The starting design was an 88-residue helical minibinder that lay with its first two helices against the target, an ArnR1-like winged helix-turn-helix domain-containing protein.

Target sequence: MRGPESRSRWEIILDILRVTSEGEGRAKKTRIMQYAYLDWRNFQRHFGFLQEKEFISDHTDPKEGTSYYLTERGIDLMGRLNAVQKMLR

Starting binder sequence: SKKLSVKQRIKIAKKELKEAKEFIKNAKAHIKDTKKRKKDASGAWRIKDLRRMLREIKRYYREVKRLLRAYRSGRGPSQAVFEAVVEQ

Predicted starting complex, target first:
Amino acid sequence: MRGPESRSRWEIILDILRVTSEGEGRAKKTRIMQYAYLDWRNFQRHFGFLQEKEFISDHTDPKEGTSYYLTERGIDLMGRLNAVQKMLR
Amino acid sequence: SKKLSVKQRIKIAKKELKEAKEFIKNAKAHIKDTKKRKKDASGAWRIKDLRRMLREIKRYYREVKRLLRAYRSGRGPSQAVFEAVVEQ
Repeated sequence: MRGPESRSRWEIILDILRVTSEGEGRAKKTRIMQYAYLDWRNFQRHFGFLQEKEFISDHTDPKEGTSYYLTERGIDLMGRLNAVQKMLR
Repeated sequence: SKKLSVKQRIKIAKKELKEAKEFIKNAKAHIKDTKKRKKDASGAWRIKDLRRMLREIKRYYREVKRLLRAYRSGRGPSQAVFEAVVEQ
């Protein structure tokens, strides 16, 4: 995975969506940030955008804390961006 | 960006501090778990990266906390300065 300074916005968004999806509804923000290979500023900006536009949603458990997952919109966006990435290779 | 009252900026800052604190807690737990499971060079790189993340988040936490204290004392900065810290 390339560093954040080498990725475009849509590539960063795709990486966040992939990492979140791989968490299967149990992803923590710390794991998403680390596995998407982002600094704090870029992570907050893009993850905040994905939450605001309802591509990512959350569930808070009293014992386990807050976990994140892709909504139906997020799954669709991930599929579309993945297709774009394949076309550009 | 929409206009935000001082009261609204305080509410946002409180939410950001709570989320940053949870992130810090989880990052520390992740470091501890990585130390237990991976003692090779791969584990060392993961810990180095997690510590970088932890430093960045702690710095953010301190900055937002300073803004919150300033707003509560009536000496808080403009919305533009607030948004430069919170919505970087």

From binder helix 1, F23 packed against target K29, T30, M33 and W40, flanked by polar contacts from E16, E19 and E22. From helix 2, R46, L50 and M53 met the target around Q34, while E56, I57 and Y60 gathered around target W40. All structures and binding effects described here were computed, and none was measured in a laboratory.

## Variant 1: position 56

The first mutation was E to Y at position 56, where the binder's glutamate touched target D39 and W40 and hydrogen-bonded to the W40 backbone. When evaluated, it hurt predicted binding. No reliable pose emerged, possibly because the bulky ring could not reproduce that backbone bond.

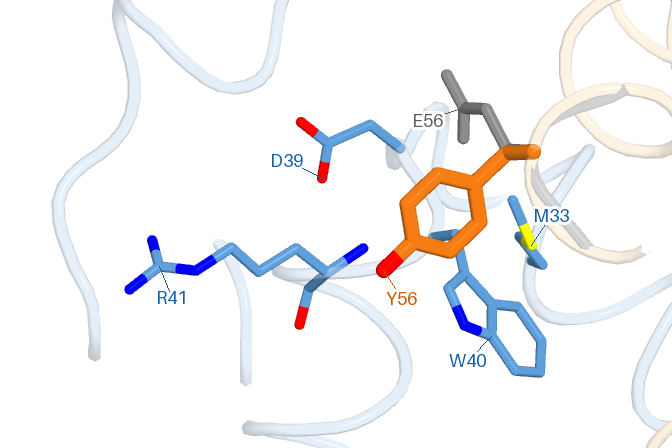
E to Y at position 56, overlaid on the earlier pose, with the old side chain gray, the new one orange and target M33, D39, W40 and R41 blue. Only one of the repeated predictions is pictured each time, with dashes for its possible hydrogen bonds; a bond that most other predictions lack is treated as absent in the text.

## Variant 2: position 60

Y to L at position 60 replaced a helix 2 ring that rested on target W40. The mutation pushed modelled binding downward. The binder could not be placed with confidence; leucine may be a poor substitute for a broad aromatic surface against tryptophan.

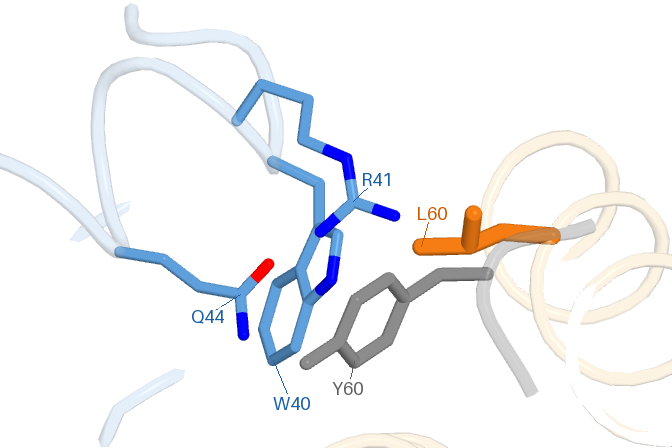
Y to L at position 60, near target W40, R41 and Q44.

## Variant 3: position 22

E to K at position 22 changed a helix 1 residue that hydrogen-bonded to the backbone of target T66. The predicted outcome for target engagement was a loss. The pose was uncertain, but lysine's side chain cannot accept a hydrogen bond as glutamate's does, which may explain the result.

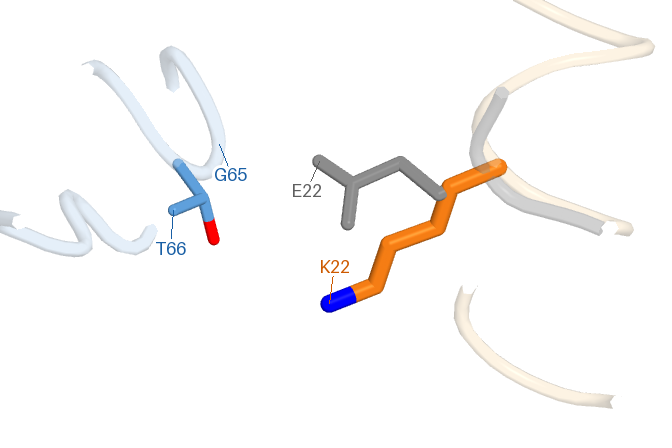
E to K at position 22, overlaid on the earlier pose beside target G65 and T66.

## Variant 4: position 56

E to L at position 56 again replaced the glutamate bonded to the backbone of target W40. On evaluation, it weakened computed binding and left no dependable pose. Together with the tyrosine result, this suggested that packing could not replace the polar contact.

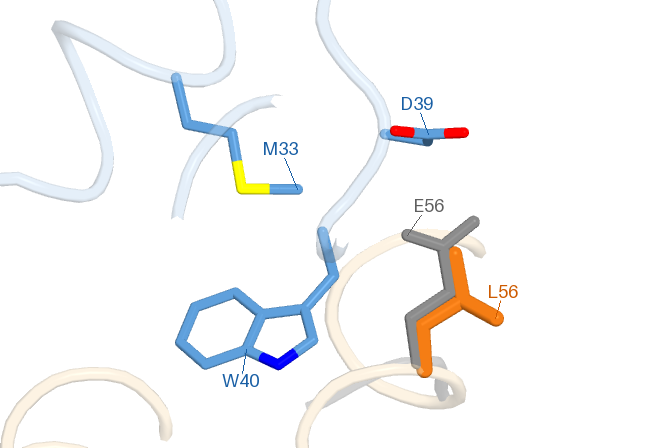
E to L at position 56, overlaid on the earlier pose beside target M33, D39 and W40.

## Variant 5: position 30

H to D at position 30 altered a helix 1 residue that only grazed target R31 and Q34. This drove predicted binding sharply upward, and the variant became the working design. D30 hydrogen-bonded to target T30, binder W45 settled against target Q34 and Y37, and binder R46 gained a bond to Q34. A short acid probably suited this spot, with a hydroxyl partner and the target's positive R31 nearby.

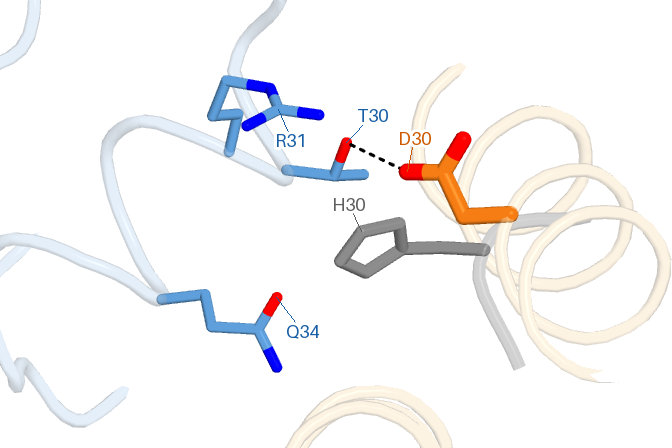
H to D at position 30, near target T30, R31 and Q34.

## Variant 6: positions 19 and 23

E to H at position 19 was paired with F to Y at position 23. E19 had formed a salt bridge with target K29, and F23 had sat among target K29, T30, M33 and W40. The modelled outcome was a large loss, with no trustworthy pose. Removing the charge pair or burying a hydroxyl could each have been responsible.

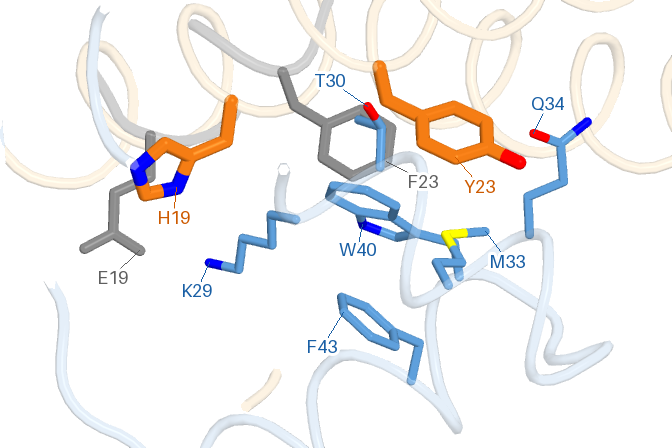
E to H at position 19 and F to Y at position 23, near target K29, T30, M33 and W40.

## Variant 7: position 26

N to A at position 26 shortened a helix 1 side chain that brushed target T30. It neither helped nor hurt predicted binding and was not kept. Alanine touched T30 just as lightly and, although some contacts shifted elsewhere, the amide appeared dispensable.

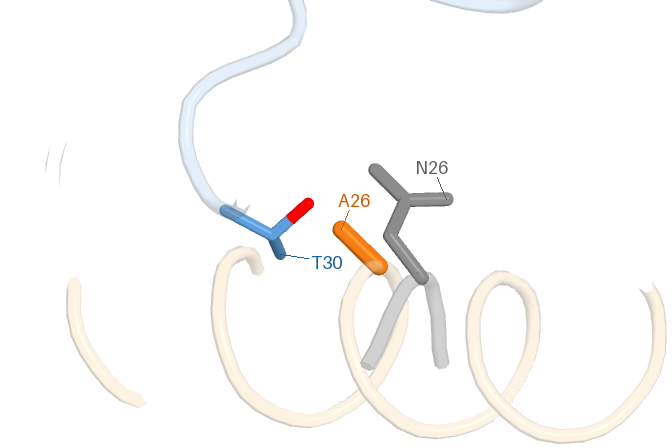
N to A at position 26, beside target T30.

## Variant 8: positions 22 and 23

E to P at position 22 and F to M at position 23 replaced the hydrogen-bond partner of target T66 and the ring beside target M33 and W40. Together they pushed computed binding far downward, leaving the placement unresolved. Proline may have distorted helix 1, and methionine may have fitted less snugly, but the effects were not separated.

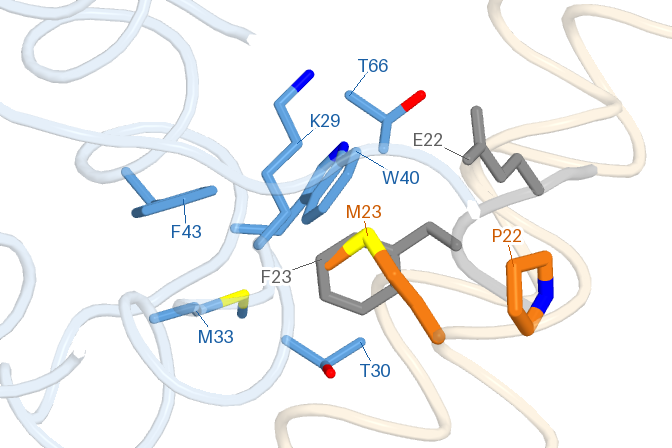
E to P at position 22 and F to M at position 23, near target K29, M33, W40 and T66.

## Variant 9: position 46

R to N at position 46 changed a helix 2 arginine that packed against and hydrogen-bonded to target Q34, close to the like-charged target R31. The result for predicted engagement was a large loss. N46 bonded to both R31 and Q34, but binder W45 and D49 lost packing on Q34. The long arginine may have supported the surrounding contacts despite its charge.

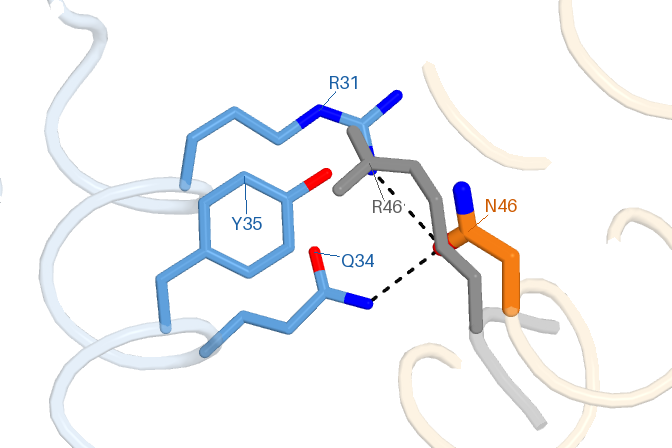
R to N at position 46, near target R31, Q34 and Y35.

## Variant 10: position 49

D to Q at position 49 replaced a helix 2 aspartate that both touched and hydrogen-bonded to target Q34. When evaluated, it hurt modelled binding badly. Q49 kept the packing but lost the bond, and binder L50 also lost contact with Q34. Aspartate's shorter reach or its charge probably suited this partner better.

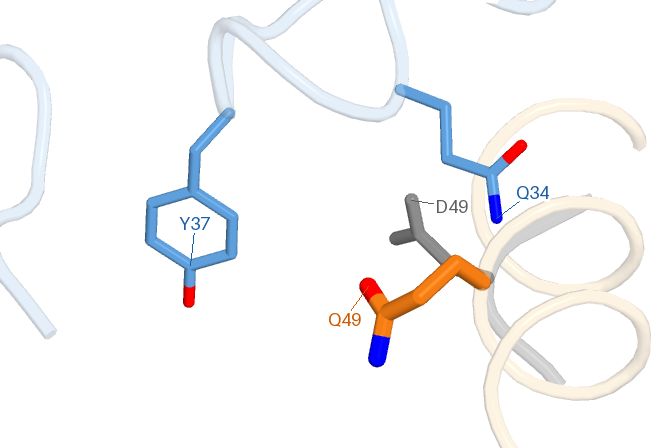
D to Q at position 49, near target Q34 and Y37.

## Variant 11: positions 52 and 56

R to M at position 52 accompanied E to Q at position 56, both in helix 2. R52 had skimmed target M33, L38 and D39, while E56 had touched D39 and bonded to the target's W40 backbone. The pair sent predicted binding steeply downward. M52 made no lasting contact, whereas Q56 kept the glutamate's contacts. Binder E16 and R46 lost hydrogen bonds elsewhere, but the local contacts did not explain so large a drop.

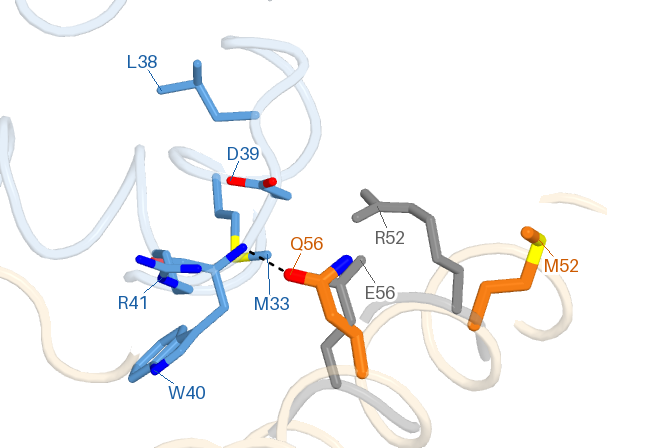
R to M at position 52 and E to Q at position 56, near target M33, L38, D39 and W40.

## Variant 12: positions 16 and 23

E to N at position 16 shortened a hydrogen-bond partner of target Q44, and F to L at position 23 replaced the ring against target M33 and W40. The computed outcome was a large loss, without a convincing pose. Leucine may have underfilled the ring's site, although the mutation at position 16 could also have contributed.

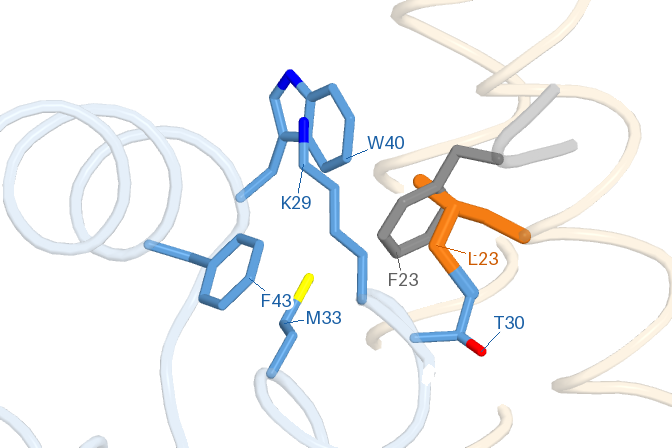
F to L at position 23, near target K29, T30, M33 and W40.

## Variant 13: position 87

E to K at position 87 reversed a charge in the binder's terminal loop, where glutamate formed a salt bridge with target R41 and touched Q44. Evaluation left predicted binding about the same, and E87 was retained. K87 lay near the positive target R45 at little apparent cost, perhaps because a chain end can adjust readily.

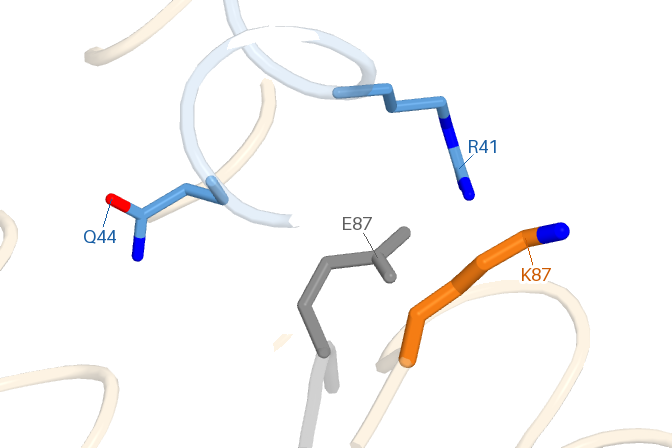
E to K at position 87, near target R41 and Q44.

## Variant 14: position 45

W to K at position 45 removed a helix 2 ring that lay against target Q34, Y35 and Y37. This pushed modelled binding upward, and K45 joined D30 in the working design. Lysine had no persistent target contact. Binder E19 gained a bond to target Q44 as binder E16 lost its own, and binder E56 regained packing on target W40 while some contacts with Q34 lapsed. Removing the ring may have let the binder seat more favorably.

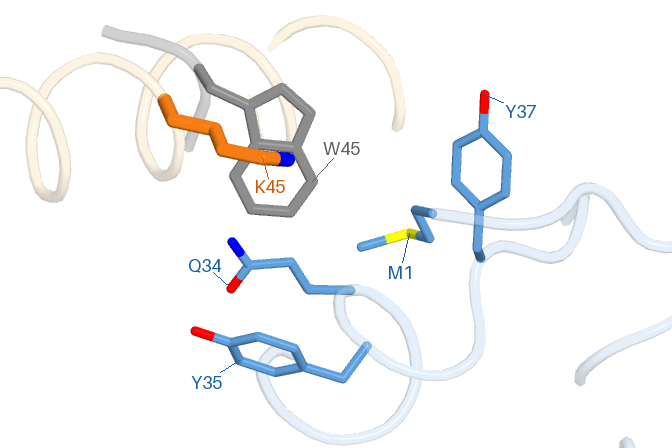
W to K at position 45, near target Q34, Y35 and Y37.

## Variant 15: position 23

F to M at position 23, this time alone, replaced the ring among target K29, T30, M33 and W40. The predicted outcome for engagement was a large loss. M23 no longer packed against M33, the pose moved, and binder D30 and D49 lost their bonds to target T30 and Q34. The rigid phenyl ring apparently helped align the wider interface.

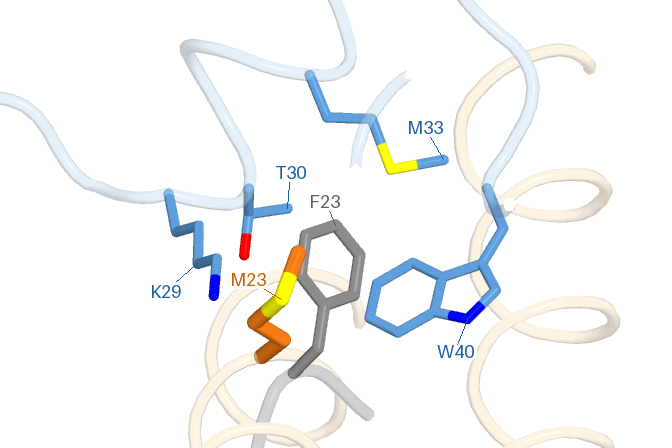
F to M at position 23, near target K29, T30, M33 and W40.

## Variant 16: positions 23 and 56

F to D at position 23 and E to R at position 56 changed residues that both packed against target W40, with E56 also bonding to its backbone. When evaluated, the pair severely hurt computed binding, and no reliable arrangement was found. A charge in the nonpolar site and the loss of a hydrogen-bond acceptor were both plausible causes.

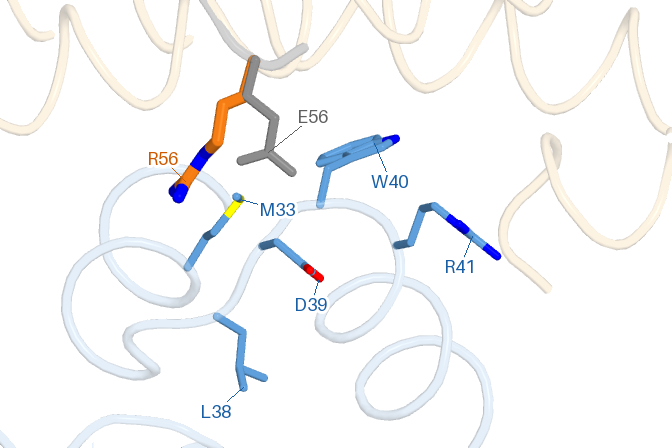
E to R at position 56, overlaid on the earlier pose beside target M33, D39, W40 and R41.

## Variant 17: position 19

E to M at position 19 replaced a glutamate that now hydrogen-bonded to target Q44. The mutation moved predicted binding downward. M19 made only glancing contact with target W40 and Q44, probably too little to repay the lost bond.

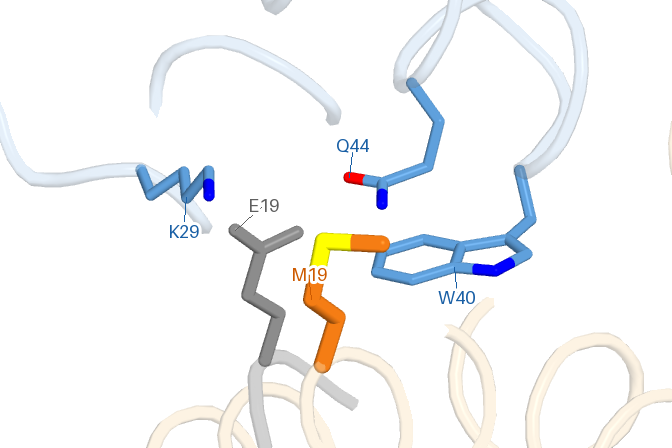
E to M at position 19, near target K29, W40 and Q44.

## Variant 18: positions 26 and 57

N to D at position 26 was combined with I to V at position 57. N26 had lightly touched target T30, and I57 had packed against target M33 and W40. The modelled outcome was a large improvement, and both entered the working design. D26 grazed target K28 and T30, V57 stayed against W40, and binder E16 regained its bond to target Q44. Attraction to K28 or relief of crowding might have helped, but neither mutation was tested alone.

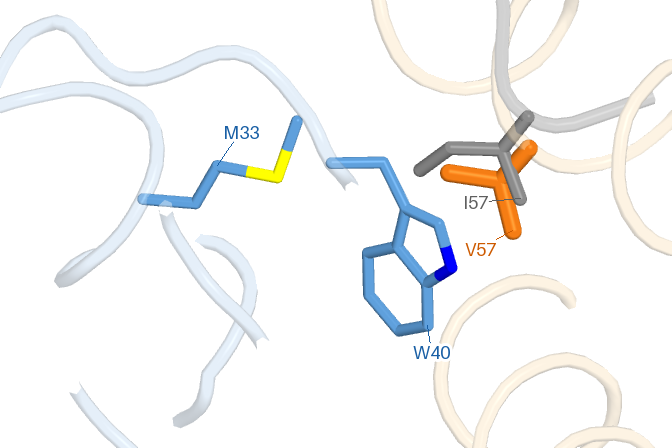
I to V at position 57, near target M33 and W40.

## Variant 19: position 26

D to W at position 26 put a large ring where aspartate had just reached target K28 and T30. On evaluation, it greatly weakened predicted binding and left the pose in doubt. Since alanine, asparagine and aspartate had all been accommodated, bulk was a likely cause, perhaps along with the lost charge.

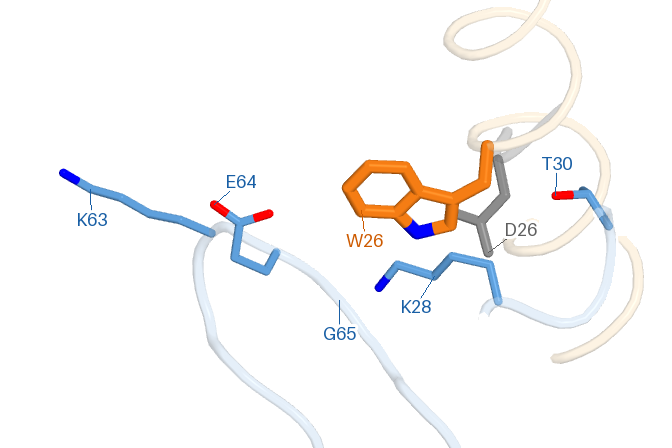
D to W at position 26, near target K28, T30, K63, E64 and G65.

## The final design and the target's preferences

The best design was variant 18, predicted to bind far better than the start. It carried H to D at position 30, W to K at position 45, N to D at position 26 and I to V at position 57.

Final binder sequence: SKKLSVKQRIKIAKKELKEAKEFIKDAKADIKDTKKRKKDASGAKRIKDLRRMLREVKRYYREVKRLLRAYRSGRGPSQAVFEAVVEQ

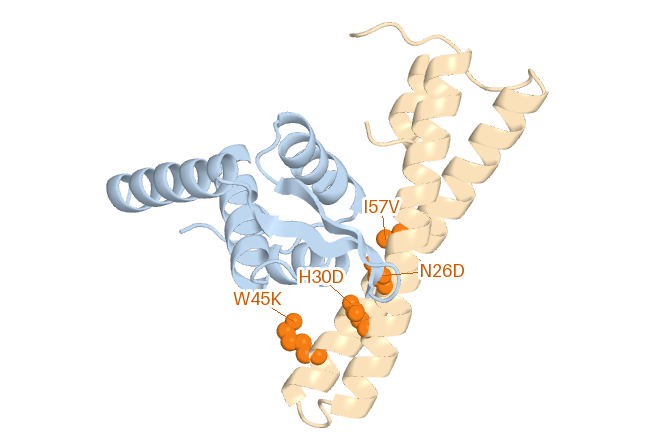
The final complex, with the target pale blue, the binder pale orange and side chains that differ from the start as orange spheres.

The predictions favored a nonpolar center on target M33 and W40, supplied by binder F23, M53, V57 and the aromatic Y60. Every variant lacking F23 fared much worse, although only methionine was tested alone.

Around that center they favored acidic hydrogen-bond partners: E16 and E19 for target Q44, E22 for target T66, D30 for target T30, D49 for target Q34, and E56 for the target's W40 backbone. Arginine was preferred to asparagine at binder position 46, lysine to tryptophan at 45, and D26 and V57 were favored as a pair. The backbone of binder A84 and V85 also bonded to target R41, while the charge at binder position 87 mattered little.

The predictions argued against bulk at binder position 26, leucine at 60, and giving up the polar contacts at 19, 22, 49 or 56. Overall, they favored a snug aromatic center bordered by acidic side chains of suitable reach.